Designing a nanobody against a bacterial endonuclease

The target was an endonuclease from Bacteria candidate phyla, possibly a single domain of it: MYYVYVIKSVGEDWYYVGLTNNVNKRLHQHNLAQSTSTKAHSPFKLIYSKSFTDRMSARDYEKFLKIHSNKEKLIKSLQIAEVAKW

The starting nanobody, numbered sequentially along its chain, was: QVQLVESGGGLVQAGGSLRLSCAASGSTFRAYTMGWYRQAPGKQRELVATILLLGSAYYADSVKGRFTISRDNAKNTVYLQMNSLKPEDTAVYYCRHEYLRGNILGDYWGQGTQVTVSS

In silico complex, binder last:
């Protein structure tokens, strides 16, 4: 199982898109500042994940979400869905 | 509980078109994503297309230019317009809605609808 995930910095409006086979382990690594691409923005919370049975499909979706406009639309979609519950 | 009902599957000749629909009932929340997956005999279920609440759409390479995903948020419904159908599009198509409920990510799946494309 492969996962495309999005994490948000707790302390700032900063987001990271990644690909992993283990979301919990990868989030822990980010929060231990063990990732050079994200360590300046730790700590993080997980805000999104999507599972794939095939790594190539996960990679293609990761590329889609790394496009700024798509990432922003996902983030806003999650914010709208969360507010509608309260 | 959310229930998803697919419709619009069937038998069609190669080059033809079908429109799939999937309506959700029982939900008081908007799905932040909706999508379509398919599973052919002997293969793993694969993502075909997904659409965000705000309209950004992703397509698998195998269907780009031929399939169009859309959603009607007022009806909690997702559609898949399938044009220029090929025999390799033959599969059971599954609808998926993704929800955020109490900060927990969750999903619901339809029972599937058969699409058969004859050559």
């Amino acid at each position: 199982m492969y996962y495309v995930y999005v994490i948000k910095s707790v302390g700032e409006d900063w987001y990271y898109v990644g690909l992993t086979n283990n979301v919990n382990k990868r989030l822990h690594q980010h929060n231990l500042a063990q990732s050079t691409s994200t360590k300046a923005h730790s700590p993080f919370k997980l805000i999104y994940s999507k599972s794939f049975t095939d790594r190539m499909s996960a990679r293609d979706y990761e590329k889609f979400l790394k496009i700024h406009s798509n990432k922003e639309k996902l983030i806003k979609s999650l914010q709208i869905a969360e507010v509608a519950k309260w | 509980q959310v229930q998803l009902v697919e419709s619009g599957g069937g038998l069609v000749q190669a080059g033809g078109s079908l429109r799939l629909s999937c309506a959700a009932s029982g939900s008081t929340f908007r799905a932040y994503t909706m999508g379509w997956y398919r599973q052919a005999p002997g293969k793993q279920r694969e993502l075909v297309a997904t659409i965000l609440l705000l309209g950004s759409a992703y397509y698998a390479d195998s269907v780009k230019g031929r399939f169009t995903i859309s959603r009607d948020n007022a009806k909690n419904t997702v559609y898949l317009q399938m044009n220029s159908l090929k025999p390799e599009d033959t599969a059971v198509y599954y609808c998926r809605h993704e929800y955020l409920r109490g900060n927990i990510l969750g999903d619901y799946w339809g029972q599937g609808t058969q699409v058969t494309v004859s050559s």

All structures and effects on binding described here were computed rather than measured.

The first trial combined Y32F in CDR1 with L52F in CDR2, and the pair was predicted to bind better. Binder Leu52 had rested against target Lys73 and Leu74; phenylalanine kept both and also reached Phe64 and Leu65, plausibly filling a hydrophobic patch more completely. Binder Phe32 stayed on target Tyr48 and Leu78 while exchanging Ser77 for Leu74. Neither swap could be credited alone, and both entered the working design.

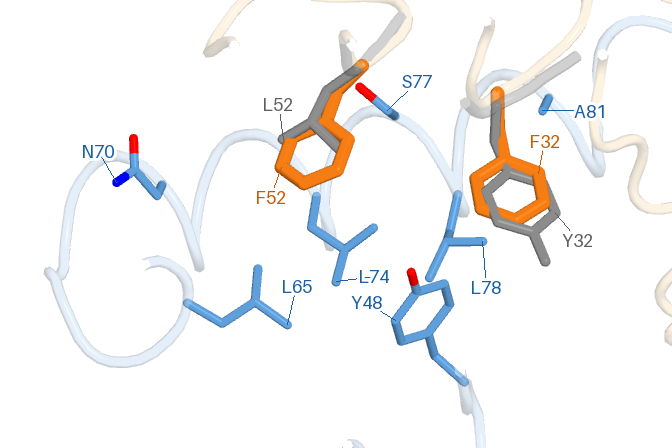
Y32F and L52F near target Tyr48, Leu65, Leu74 and Leu78, with old side chains gray, new ones orange and target residues blue. The close-ups each come from a single predicted structure, whose polar contacts are dashed; the text goes by what most predictions agree on, which may be fewer bonds.

The second trial, F52L with L54G, came out far behind in the prediction. No reliable binding arrangement emerged. Binder Leu54 had lain against target Lys76, Ser77 and Ile80, with backbone hydrogen bonds to Lys73 and Ser77. Glycine offers no side chain for packing and loosens the backbone, so shrinking both positions probably removed much of CDR2's support.

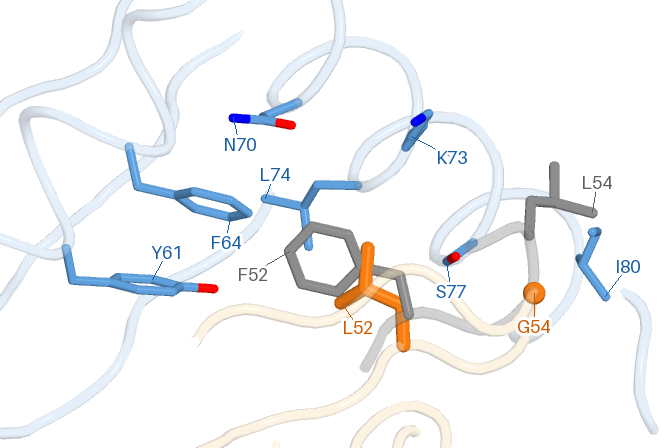
F52L and L54G near target Phe64, Lys73, Leu74 and Ile80.

Next came E98W and N103H in CDR3, which the calculation strongly disfavored. Binder Glu98 had formed a salt bridge with target Lys50, whereas Asn103 only grazed target Glu82. The variant could not be placed with confidence, and replacing a charge partner with a bulky neutral ring was the likelier cause.

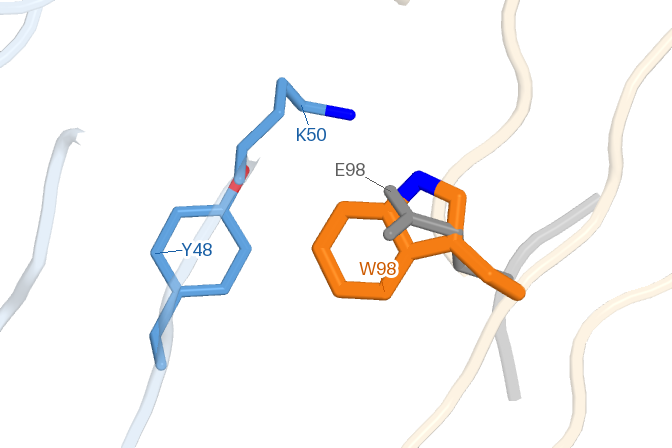
E98W on the earlier design's pose, near target Tyr48 and Lys50.

With F32R alone, the modelled interface deteriorated sharply. Binder Phe32 had sat against target Tyr48, Leu74 and Leu78. Arginine brought a charge that is costly to bury among such residues, which may explain why no dependable complex was found.

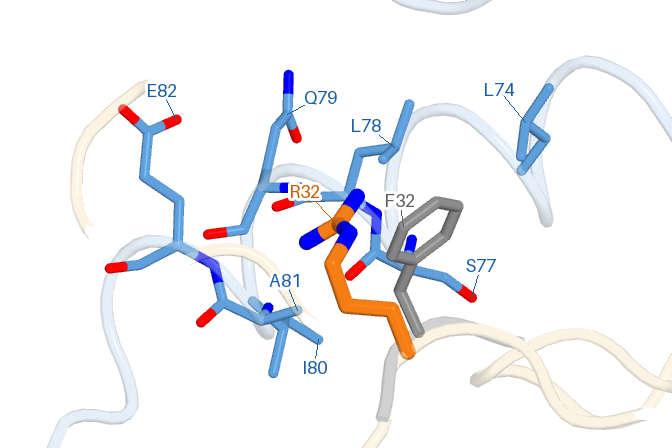
F32R on the earlier design's pose, near target Leu74, Ser77 and Leu78.

The fifth trial paired F52H with L54W and was predicted to bind far worse. The binder's position became uncertain. Histidine is more polar than phenylalanine and probably suited target Phe64, Leu65 and Leu74 poorly, while tryptophan may have been too large for the space beside target Ser77 and Ile80.

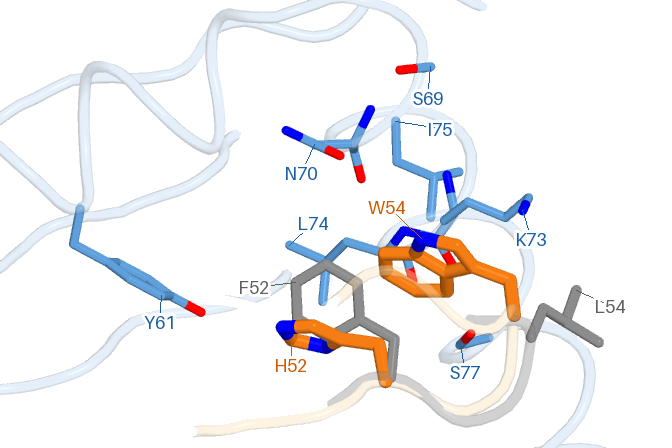
F52H and L54W on the earlier design's pose, near target Lys73, Leu74 and Ser77.

R30I together with F52L was expected to hurt greatly. Binder Arg30 had only brushed target Ile80, Ala81 and Ala84, so suspicion for the lack of a credible complex fell mainly on the loss of the Phe52 ring. Leucine had been workable there in the starting design, however, so its effect may have depended on the accompanying swaps.

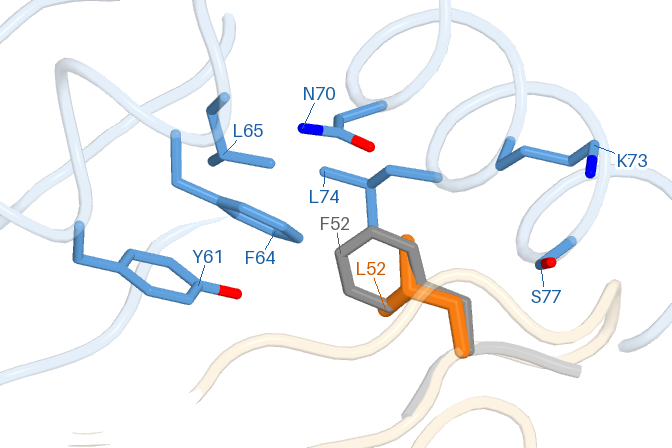
F52L on the earlier design's pose, near target Phe64, Leu65 and Leu74.

The seventh trial tried R30I with S56T and came out behind in the prediction. Binder Ile30 made no lasting contact. Binder Ser56 had hydrogen-bonded to target Asn70; threonine lost that bond and lay against Phe64 and Lys73, and the backbone bond from binder Leu54 to target Lys73 also disappeared. The added methyl group may have disturbed the loop. Because a complex was still modelled with Ile30, F52L looked more responsible for the previous result.

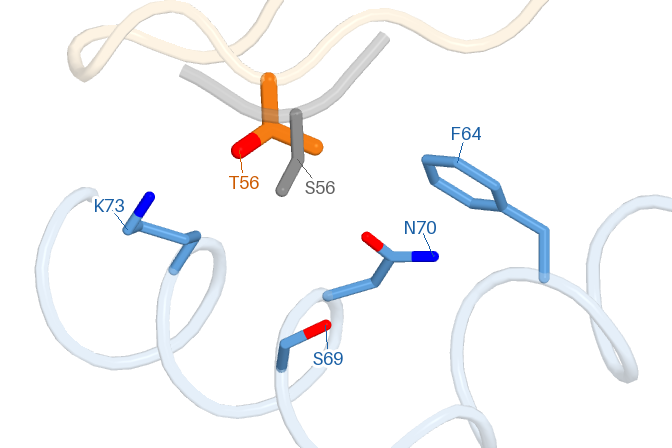
S56T near target Phe64, Asn70 and Lys73.

The calculation heavily disfavored F32M with Y58H. Two aromatic contacts were altered together: binder Phe32 on target Tyr48, Leu74 and Leu78, and binder Tyr58, in CDR2, on target Tyr61 and Phe64. Flexible methionine and the smaller histidine presumably covered these surfaces less well, and the binder found no convincing placement.

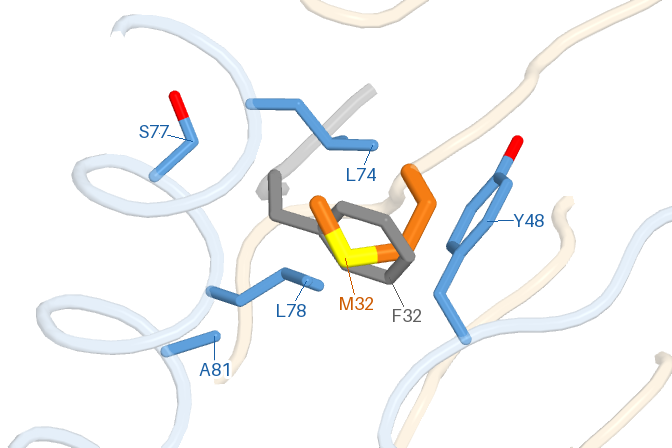
F32M near target Tyr48, Leu74 and Leu78.

T28M with F29N, both in CDR1, left predicted binding about the same. Binder Met28 settled against target Trp86, which threonine had scarcely reached, while Asn29 kept only a faint trace of phenylalanine's contact with target Lys85 and Trp86. The gain and loss may have cancelled, or this edge may have mattered little. The working design was unchanged.

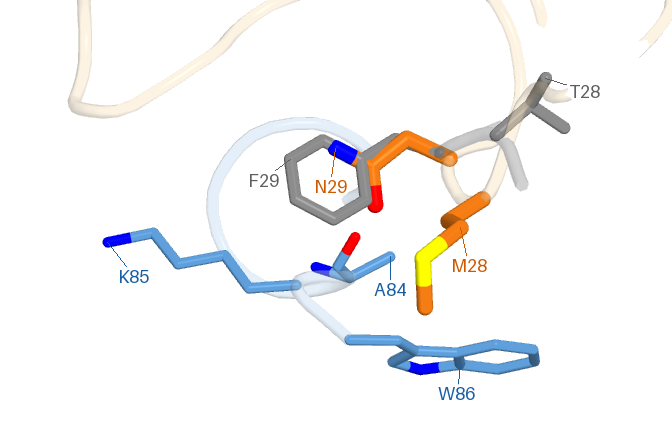
T28M and F29N near target Ala84, Lys85 and Trp86.

In the tenth trial, R30N and G55Y, the modelled interface deteriorated. Binder Arg30 and Gly55 had only skimmed the target, and neither replacement made steady contact. Binder Leu100 gained target Ala81, but binder Gln44 lost its contact with target Thr53, Ser56 its packing on Asn70, and Leu54 its backbone bond to Lys73. Glycine permits backbone shapes that tyrosine resists, so CDR2 may have shifted.

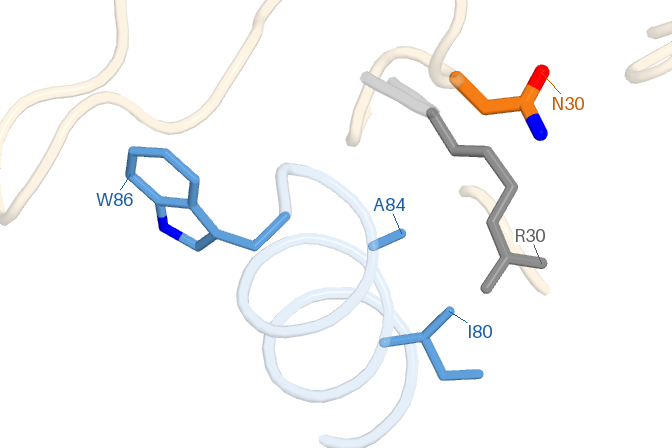
R30N near target Ile80, Ala84 and Trp86.

G55D with Y58L was predicted to bind much worse. The complex could no longer be modelled reliably. Aspartate might have paired with nearby target Lys73, but it also replaced the flexible glycine, and leucine lacked the flat face that binder Tyr58 had presented to target Tyr61 and Phe64.

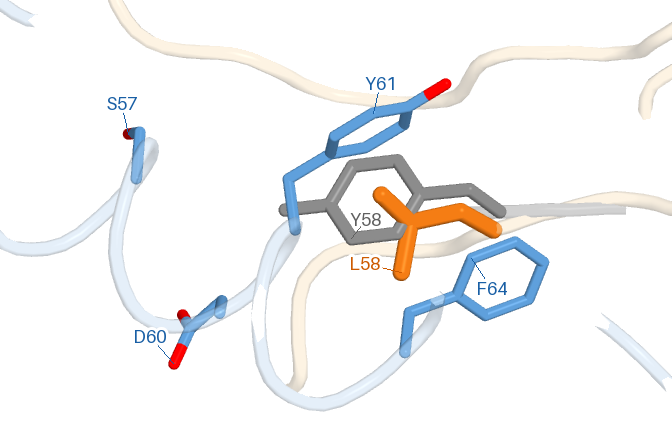
Y58L near target Asp60, Tyr61 and Phe64.

The single swap L54F fell far behind in the prediction. Although phenylalanine is also hydrophobic, it gave no trustworthy arrangement. Together with the glycine and tryptophan variants, this suggested that the site along target Lys76, Ser77 and Ile80 required something close to leucine's size and shape.

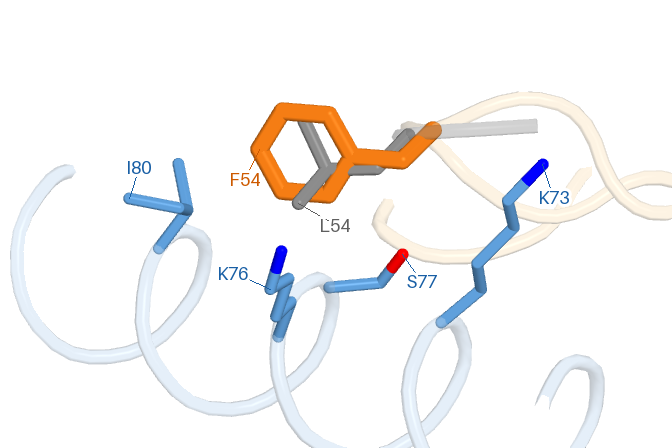
L54F near target Lys76, Ser77 and Ile80.

Y58V, also tried alone, was expected to hurt badly. The binder's placement again became doubtful, probably because short, branched valine could not span target Tyr61 and Phe64. This isolated the importance of binder Tyr58, which the histidine and leucine pairings had only suggested.

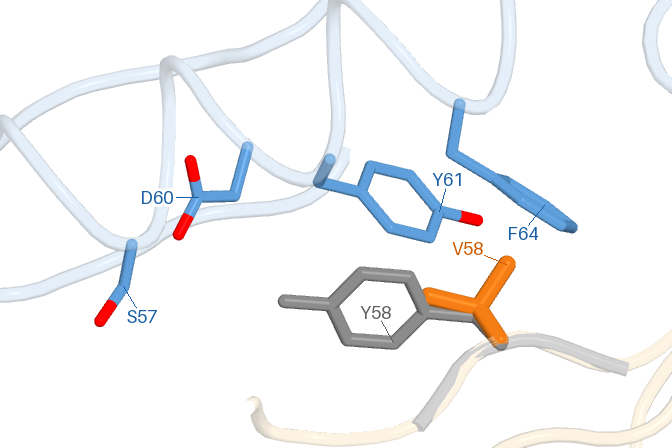
Y58V on the earlier design's pose, near target Asp60, Tyr61 and Phe64.

The fourteenth trial joined F32Y to L100Q in CDR3, and the calculation favored it. Binder Tyr32 returned to target Ser77 in place of Leu74, keeping Tyr48 and Leu78. Binder Gln100 gave up leucine's contact with target Leu78 but stayed beside Glu82, a plausible partner for a polar amide. Binder Tyr58 also gained a hydrogen bond to target Asp60. The separate contributions were unknown, and both swaps joined Phe52 in the working design.

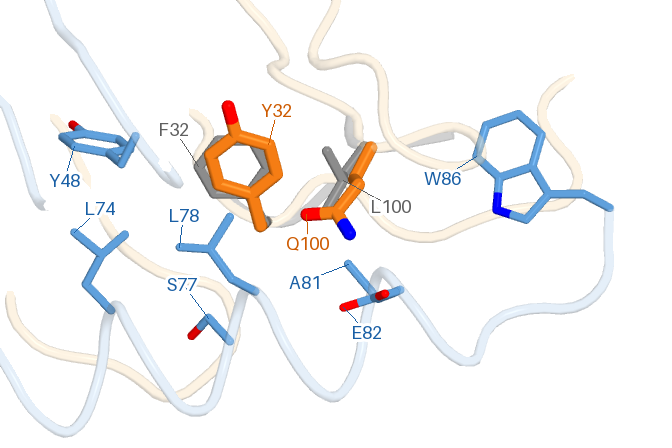
F32Y and L100Q near target Tyr48, Ser77, Leu78 and Glu82.

E98R was predicted to bind far worse. It replaced the binder's negative partner for target Lys50 with a positive charge, and no secure arrangement was found. Loss of the salt bridge, probably compounded by repulsion, fitted the earlier result with tryptophan here.

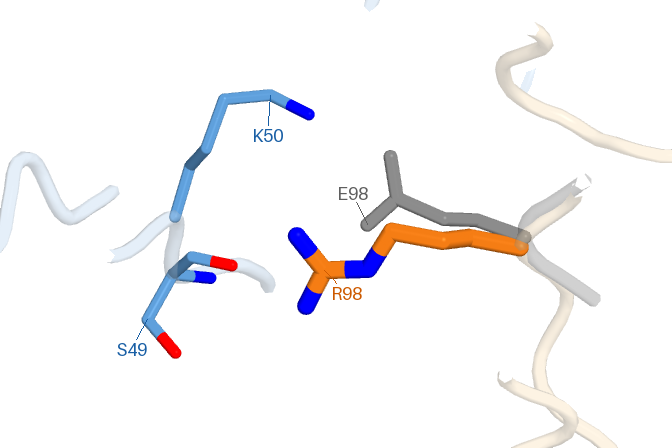
E98R on the earlier design's pose, near target Ser49 and Lys50.

S56D with Y58W came out behind in the prediction. Binder Asp56 traded serine's hydrogen bond to target Asn70 for a salt bridge with Lys73. Binder Trp58 kept target Tyr61, Phe64 and the bond to Asp60, and extended to Phe52 and Ser57 of the target. These apparently richer contacts did not explain the result, although both replacements for binder Ser56 had now lost the Asn70 bond.

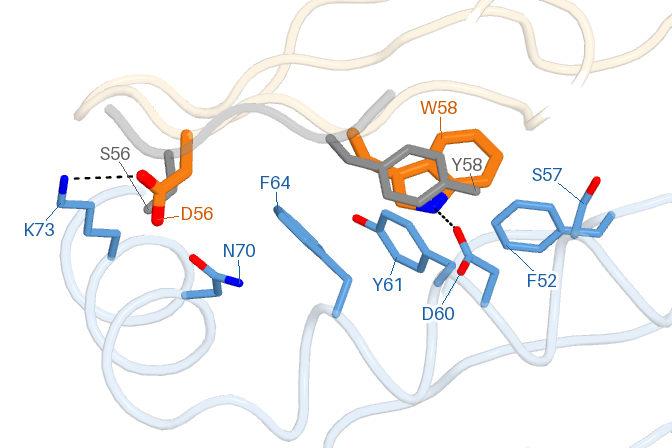
S56D and Y58W near target Asp60, Tyr61, Asn70 and Lys73.

With F29A and Y32N, the modelled interface deteriorated severely. Binder Phe29 had no steady target contact in this working design, though it may have supported its own loop. The absence of a reliable complex more likely arose from small, polar asparagine replacing the Tyr32 ring against target Tyr48 and Leu78.

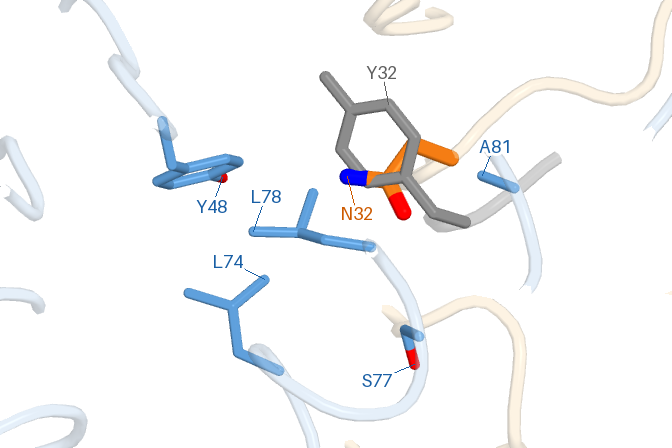
Y32N near target Tyr48, Ser77 and Leu78.

T33E in CDR1 was predicted to bind better. Binder Thr33 had hardly reached target Lys50 and Leu74. The longer, negative glutamate formed a salt bridge with Lys50 and both packed against and hydrogen-bonded to target Tyr48. These gains apparently outweighed the loss of the bond between binder Tyr58 and target Asp60, and the swap was kept.

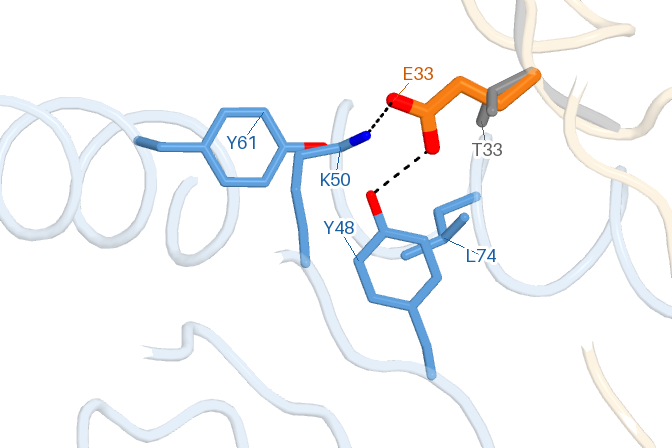
T33E near target Tyr48 and Lys50.

The best design overall carried T33E, L52F and L100Q, with Tyr32 restored. It was predicted to bind far better than the start, through a confidently modelled interface in which binder Gln100 hydrogen-bonded to target Glu82.

Its sequence was: QVQLVESGGGLVQAGGSLRLSCAASGSTFRAYEMGWYRQAPGKQRELVATIFLLGSAYYADSVKGRFTISRDNAKNTVYLQMNSLKPEDTAVYYCRHEYQRGNILGDYWGQGTQVTVSS

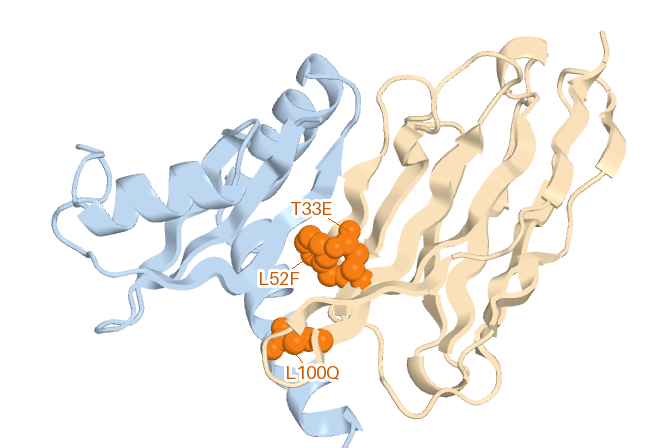
The final complex, with the target pale blue, the binder pale orange and side chains that differ from the start as orange spheres.

The predictions favored a binder that covered this target's hydrophobic patches with well-fitted side chains. That meant phenylalanine at binder position 52 against target Phe64, Leu65 and Leu74, tyrosine at 58 against Tyr61 and Phe64, tyrosine or phenylalanine at 32 against Tyr48 and Leu78, and leucine at 54 along Lys76, Ser77 and Ile80. They also favored glutamates at binder positions 33 and 98 around target Lys50, and designs with serine at 56 for target Asn70, glycine at 55, and glutamine at 100 beside target Glu82, although these last three were never varied alone.

The calculations argued against a positive charge facing target Lys50, against giving up the aromatic rings at binder positions 32, 52 and 58, and against replacing binder Leu54 with a ring or glycine. Added contact did not by itself assure better predicted binding; the clearest single gain came from a side chain whose reach and charge matched its partners on the target.